Side-chain changes in a minibinder for a head-tail adaptor protein

The target is a head-tail adaptor protein from Rhizobiaceae. Its binding site spans strands and loops, where arginines lie among hydrophobic side chains and accessible backbone groups.

Target sequence: MRAGTLNRVIAVERLTTMLNENRTPVSAWTNIATLRAEVLQHAVDEAEADNGERDTDSITFRTRFFTGLTTADRIRFMDRLYNVKGFTEIGIRFGLEIRAVAA

Starting minibinder, 86 residues: SEFERVLAVLEALNEFLNGMDNAEHRVEQAIERLEAKDPGSPRAKRLRRILDRMEAFSDRVEAVKKLVYERIVEAKEELEAEEANQ

Modelled complex:
């Protein structure tokens, strides 16, 4: 069991495109980082939808500073997927605040 | 400069700690797999002790990171105060 406030684990995934044997692009989500994180906020709003589900599940993580994250990346947390919507550096290279919404 | 060197140290500490987080997670997963097969697994108990040492080492590195960060903040504040007086 780890000490400190970073008591959750998240996986950052990136859509990676490569060529198969026929030079055809194929894409797969790959894990690019596994990080300890703190959940700062977890908000779930449910709304009735006429043609589909419009549940809003948003979550804000705090991690150690990490370079290379983009809004095209997604986060896997407790077997749920969250699309990265934005992120903000905490302090001077101290940490990262990541805002994400359930896919 | 000294500020740039200290900042590079901070970034290296972050990379190390992120790597340790990943390694610790993989060890935790290995323990879980072993205990699922054999709740009294001697290998799982040995890995648990290794994990404890990894976490203790990571805690010491985190303490060093905190000291480095405090120095960076102080140095930046000193520079800003000097600029305001010019």
């Amino acid at each position: 069991m780890r000490a400190g406030t970073l008591n959750r684990v998240i996986a950052v995934e990136r859509l990676t495109t490569m060529l198969n044997e026929n030079r055809t692009p194929v894409s797969a989500w790959t894990n690019i980082a596994t990080l300890r994180a703190e959940v700062l906020q977890h908000a779930v709003d449910e709304a009735e939808a006429d043609n589909g589900e419009r549940d809003t599940d948003s979550i804000t993580f705090r991690t150690r500073f990490f370079t290379g994250l983009t809004t095209a990346d997604r986060i896997r947390f407790m077997d749920r997927l969250y699309n990265v919507k934005g992120f903000t550096e905490i302090g001077i290279r101290f940490g990262l605040e990541i805002r994400a919404v359930a896919a | 400069s000294e500020f740039e060197r200290v900042l590079a140290v901070l970034e290296a500490l972050n990379e190390f700690l992120n790597g340790m987080d990943n390694a610790e997670h993989r060890v935790e997963q290995a323990i879980e797999r072993l205990e699922a097969k054999d709740p009294g697994s001697p290998r799982a108990k040995r890995l648990r002790r290794i994990l404890d040492r990894m976490e203790a080492f990571s805690d010491r590195v985190e303490a060093v990171k905190k000291l480095v960060y405090e120095r960076i903040v102080e140095a930046k504040e000193e520079l800003e105060a000097e600029e305001a007086n010019q």

The target's strands contribute V9, T34, L35, R36, R64 and F94 to the site, and its loops contribute F65, F66, G91, I92 and R93. The binder meets this surface with two helices. Helix 1 runs from target R93 past R64 to V9 and T34, while helix 2 lies against target R64, F94 and I92. All structures and effects described here come from computer predictions, not measurements.

Round 1. L17Y, in helix 1, is predicted to destabilize the complex greatly. The original leucine rests against target R64. With tyrosine, the binder cannot be placed reliably on the target, so there are no new contacts to interpret, although the ring may simply be too large for the space. The starting design is kept.

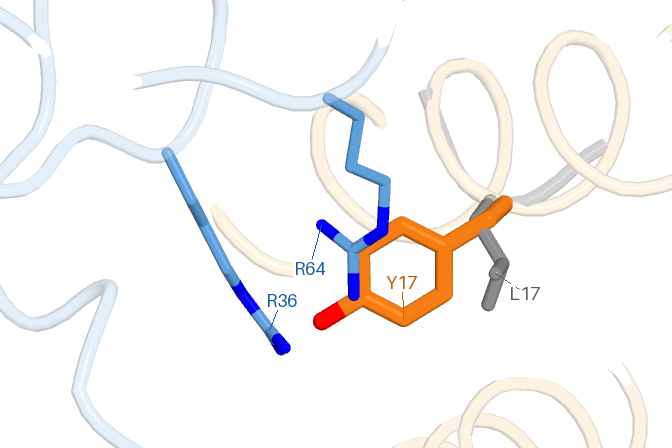
L17Y is overlaid on the earlier design's pose, with the old side chain in gray, the new one in orange, and target R36 and R64 in blue. Only one of the repeated predictions is pictured each time, with dashes for its possible hydrogen bonds; the text goes by what most predictions agree on, which may be fewer bonds.

Round 2. N22G, in helix 1, ranks far higher than the starting design. Both asparagine and glycine only graze target T34, so the contacts do not explain the gain. Glycine usually costs a helix some stability, but removing a side chain may let this helix settle more comfortably against the target strand. The change is carried forward.

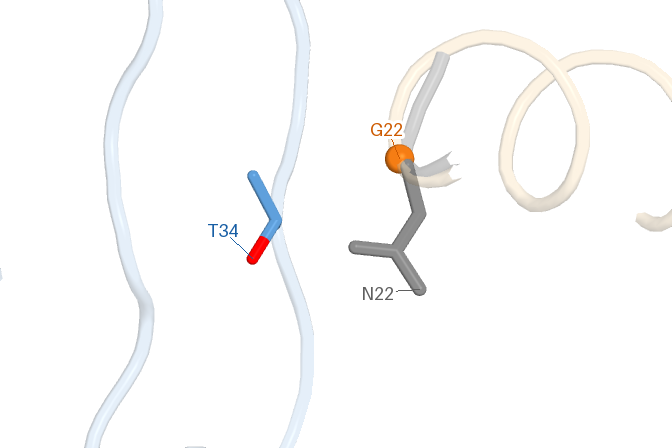
N22G is shown beside target T34.

Round 3. The predicted effect of E62S, in helix 2, is neutral. Glutamate forms a salt bridge with target R64, which serine hardly reaches, and binder D21 also loses its salt bridge to target R36. Neither pairing appears essential in this setting. The best design so far keeps E62.

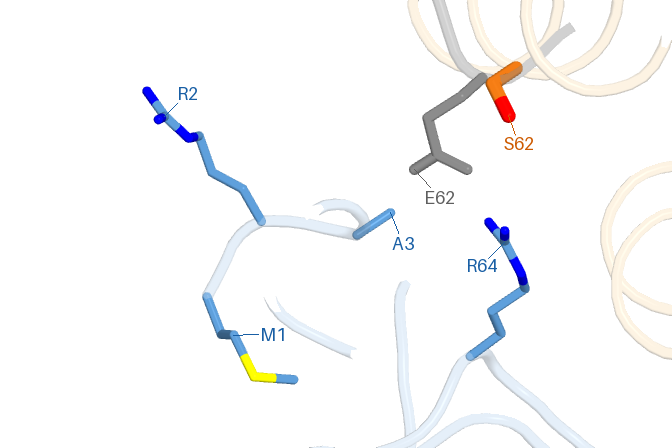
E62S is shown with target M1, R2, A3 and R64.

Round 4. L17S ranks far lower than the best design so far. Serine still touches target R64, as leucine does, but binder N14 loses contact with target F65. A small polar group is probably a poor substitute for leucine against the hydrocarbon stretch of the arginine side chain. Leucine stays.

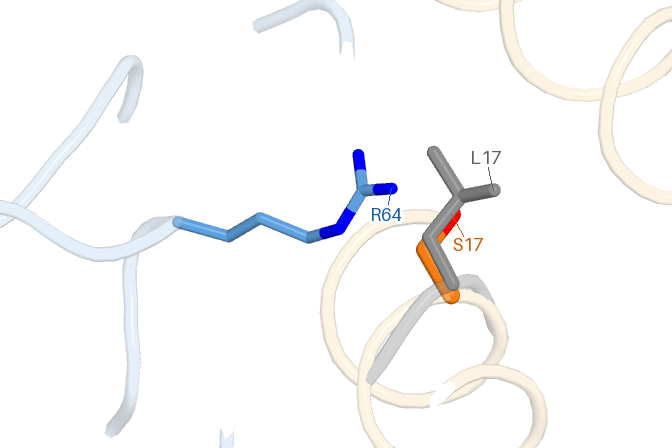
L17S is shown next to target R64.

Round 5. L17Y, now in the design carrying G22, has a strongly negative predicted effect. Tyrosine takes leucine's place against target R64, and binder E55 gains a contact with target R2. However, binder N14 parts from target F65, and binder N18 from target R64. This suggests that accommodating the ring disturbs neighboring parts of helix 1, and the change is dropped.

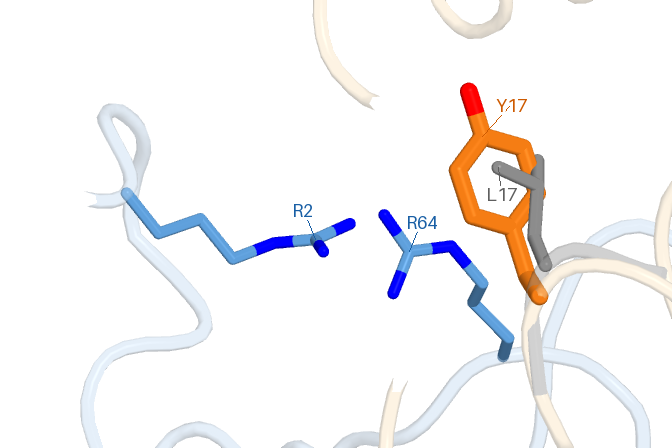
L17Y is shown with target R2 and R64.

Round 6. E11Y, in helix 1, is predicted to destabilize the complex. Glutamate lies against target R93 and pairs with its charge. Tyrosine instead contacts target F65 and T67, making a hydrogen bond to the latter, while binder E24 gains a salt bridge to target R36. These additions apparently fail to make up for leaving R93, and E11 is retained.

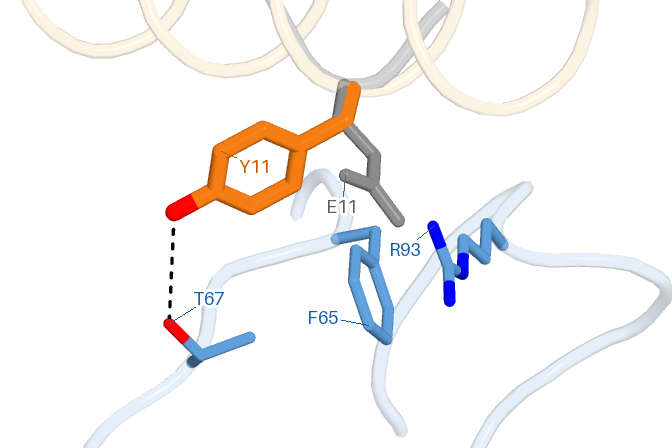
E11Y is shown among target F65, T67 and R93.

Round 7. With H25N, in helix 1, the design ranks lower. Histidine covers target V9 and T34, whereas asparagine reaches only T34, and binder N14 loses its contact with target F65. Binder E24 and E28 gain salt bridges to target R36, and binder E55 meets target R2, but the lost packing seems to matter more. Histidine stays.

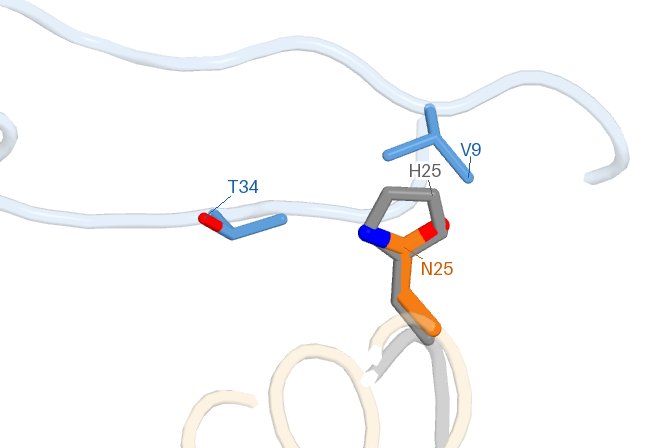
H25N is shown beside target V9 and T34.

Round 8. The predicted effect of L17A is negative. Alanine keeps the contact with target R64, but binder N18 loses its own contact with that arginine. The penalty is smaller than for serine or tyrosine, which suggests that the position needs both nonpolar character and about the bulk of leucine. L17 is retained.

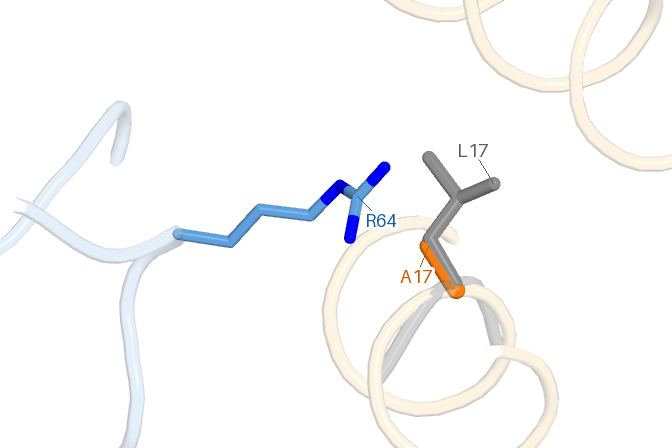
L17A is shown next to target R64.

Round 9. E62D is predicted to stabilize the complex. Aspartate preserves the salt bridge to target R64 with a side chain one carbon shorter. Target R2 gains salt bridges from binder D21 and E24 and a contact from binder E55, while D21 gives up its bridge to target R36. Since serine at position 62 is neutral, the benefit may come from how the shorter acid seats the binder rather than from charge alone. D62 joins G22 in the best design so far.

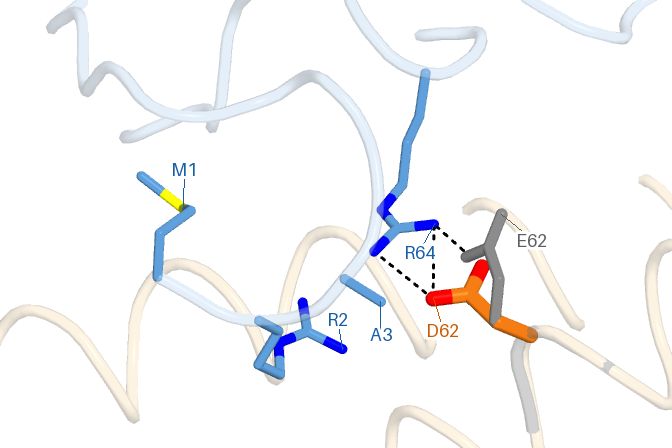
E62D is shown with target M1, R2, A3 and R64.

Round 10. H25I ranks about level with the best design so far. Isoleucine maintains the packing against target V9 and T34 and extends it to L35 and R36, and binder D21, E24 and E28 gain salt bridges to target R36. In exchange, binder E24 and E55 leave target R2, and binder K65 stops packing against target F94. The gains and losses may cancel, and the change is not kept.

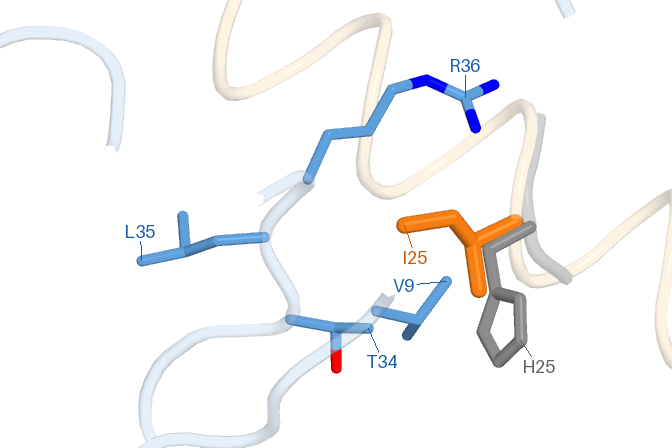
H25I is shown among target V9, T34, L35 and R36.

Round 11. D59E, in helix 2, is predicted to leave the stability of the complex essentially unchanged. Aspartate forms a salt bridge with target R2, whereas the longer glutamate finds no consistent partner on the target. That charge pair therefore seems to contribute little by itself. D59 stays.

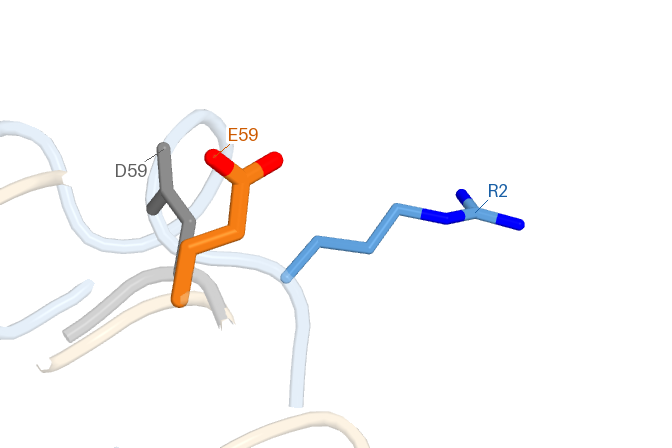
D59E is shown with target R2.

Round 12. E55Y, in helix 2, has a neutral predicted effect. Tyrosine rests against target R2, as glutamate does, and binder D21 trades a salt bridge with target R2 for one with target R36. That an acid and an aromatic ring serve about equally suggests a tolerant position. The design keeps E55.

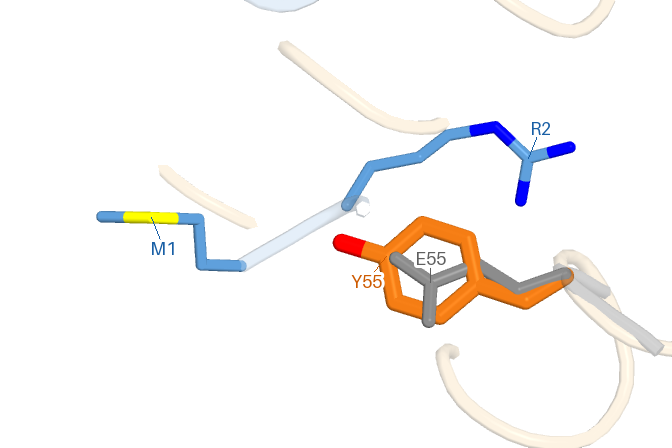
E55Y is shown beside target M1 and R2.

Round 13. H25N, now in the design carrying D62, is predicted to destabilize the complex. This time asparagine holds on to target V9 and loses T34, and binder D21 loses its salt bridge to target R2. In both backgrounds asparagine reaches only part of the patch that histidine covers, probably because it is too small to span it. H25 is retained.

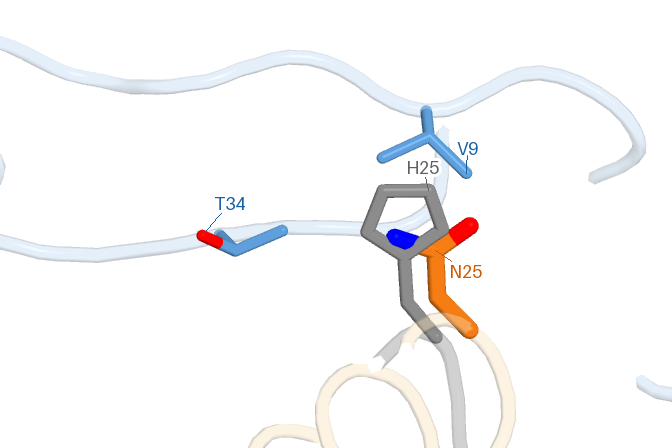
H25N is shown with target V9 and T34.

Round 14. N18M, in helix 1, ranks lower. Asparagine sits against target L35 and R64 and hydrogen-bonds to the backbone of target F65. Methionine gives up these interactions for a contact with target F66. Although binder D21 gains packing against target L35 and R64 and a hydrogen bond to the R36 backbone, this apparently cannot replace the anchoring by the short amide. N18 stays.

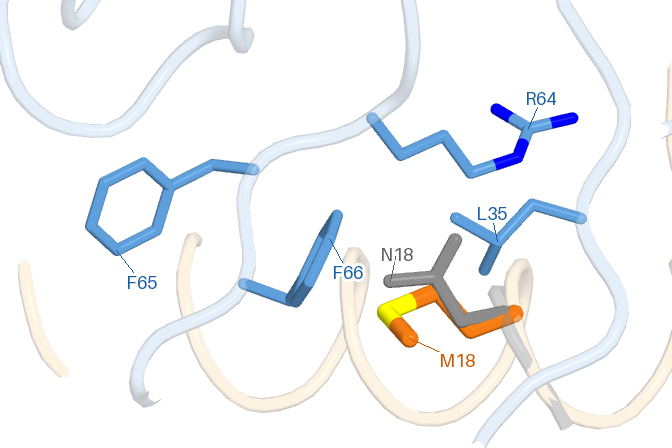
N18M is shown among target L35, R64, F65 and F66.

Round 15. The predicted effect of K65R, in helix 2, is positive. Like lysine, arginine lies against target F94, hydrogen-bonds to its backbone and sits near the positive charge of target R64. It also packs against R64, perhaps because flat guanidinium groups can stack despite their like charges. On helix 1, the G22 backbone now hydrogen-bonds to that of target T34, and binder D21 gains a contact with target L35 and a hydrogen bond to the R36 backbone. Together these seem to outweigh the loss of binder N18's contact with target R64 and of D21's bridge to target R2. The change is carried forward.

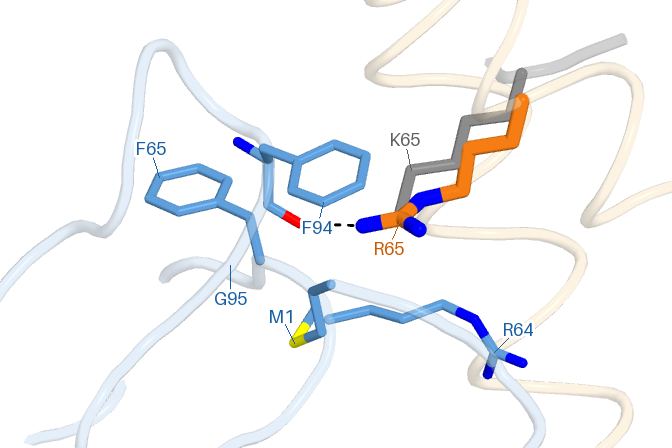
Binder K65R is shown with target M1, R64, F65, F94 and G95.

Round 16. H25F ranks about the same as the best design so far. Phenylalanine covers target V9 and T34 just as histidine does. Taken with the isoleucine and asparagine results, this suggests that the position depends on packing surface more than on histidine's polar atoms. The change is not kept.

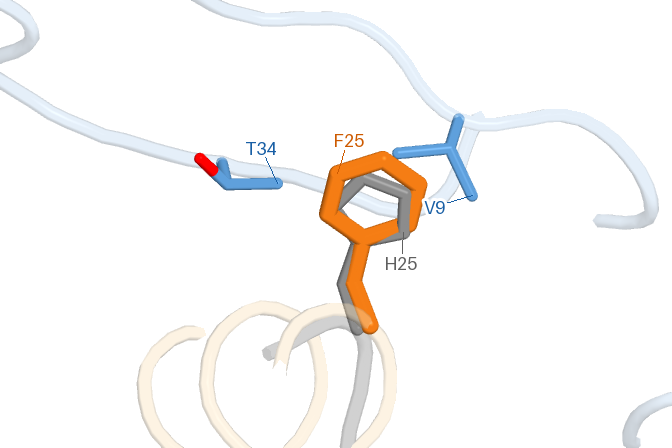
H25F is shown beside target V9 and T34.

The best design overall carries N22G, E62D and K65R. It ranks far higher than the start, and its interface is predicted with confidence.

Final sequence: SEFERVLAVLEALNEFLNGMDGAEHRVEQAIERLEAKDPGSPRAKRLRRILDRMEAFSDRVDAVRKLVYERIVEAKEELEAEEANQ

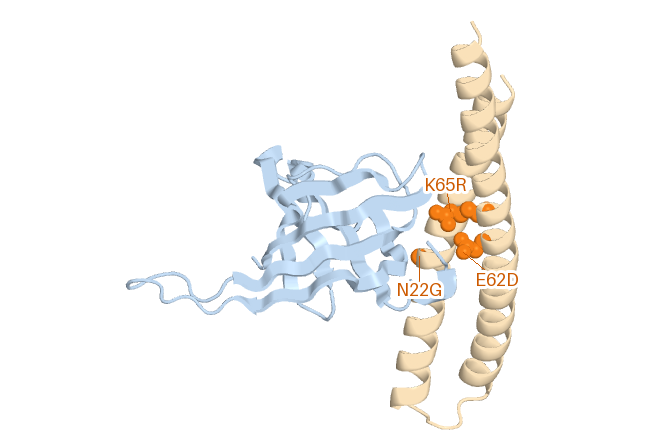
The final complex is shown with the target in pale blue, the binder in pale orange, and the side chains that differ from the start as orange spheres.

Against this target, the predictions favor a binder that combines well-fitted packing with hydrogen bonds to the target backbone. On helix 1, they favor glycine over asparagine at position 22, opposite target T34, along with leucine at 17 against target R64, asparagine at 18 for the backbone of target F65, and glutamate at 11 for target R93. Position 25 needs enough bulk to span target V9 and T34, which histidine, isoleucine and phenylalanine all supply. On helix 2, they favor the short acid aspartate at 62, paired with target R64, and arginine at 65, against target R64 and F94.

Binder N14, D21 and Y69 add hydrogen bonds to the target backbone, while binder L7 and L10 cover target R93, and binder K66, Y69, I72 and K76 cover the patch formed by target I92 and F94. These positions are not varied, so their preferences remain untested. The predictions disfavor tyrosine, serine or alanine at binder position 17, tyrosine at 11, methionine at 18 and asparagine at 25. They also give little reason to collect salt bridges to target R2 or R36 for their own sake, since these come and go without a consistent effect on the ranking.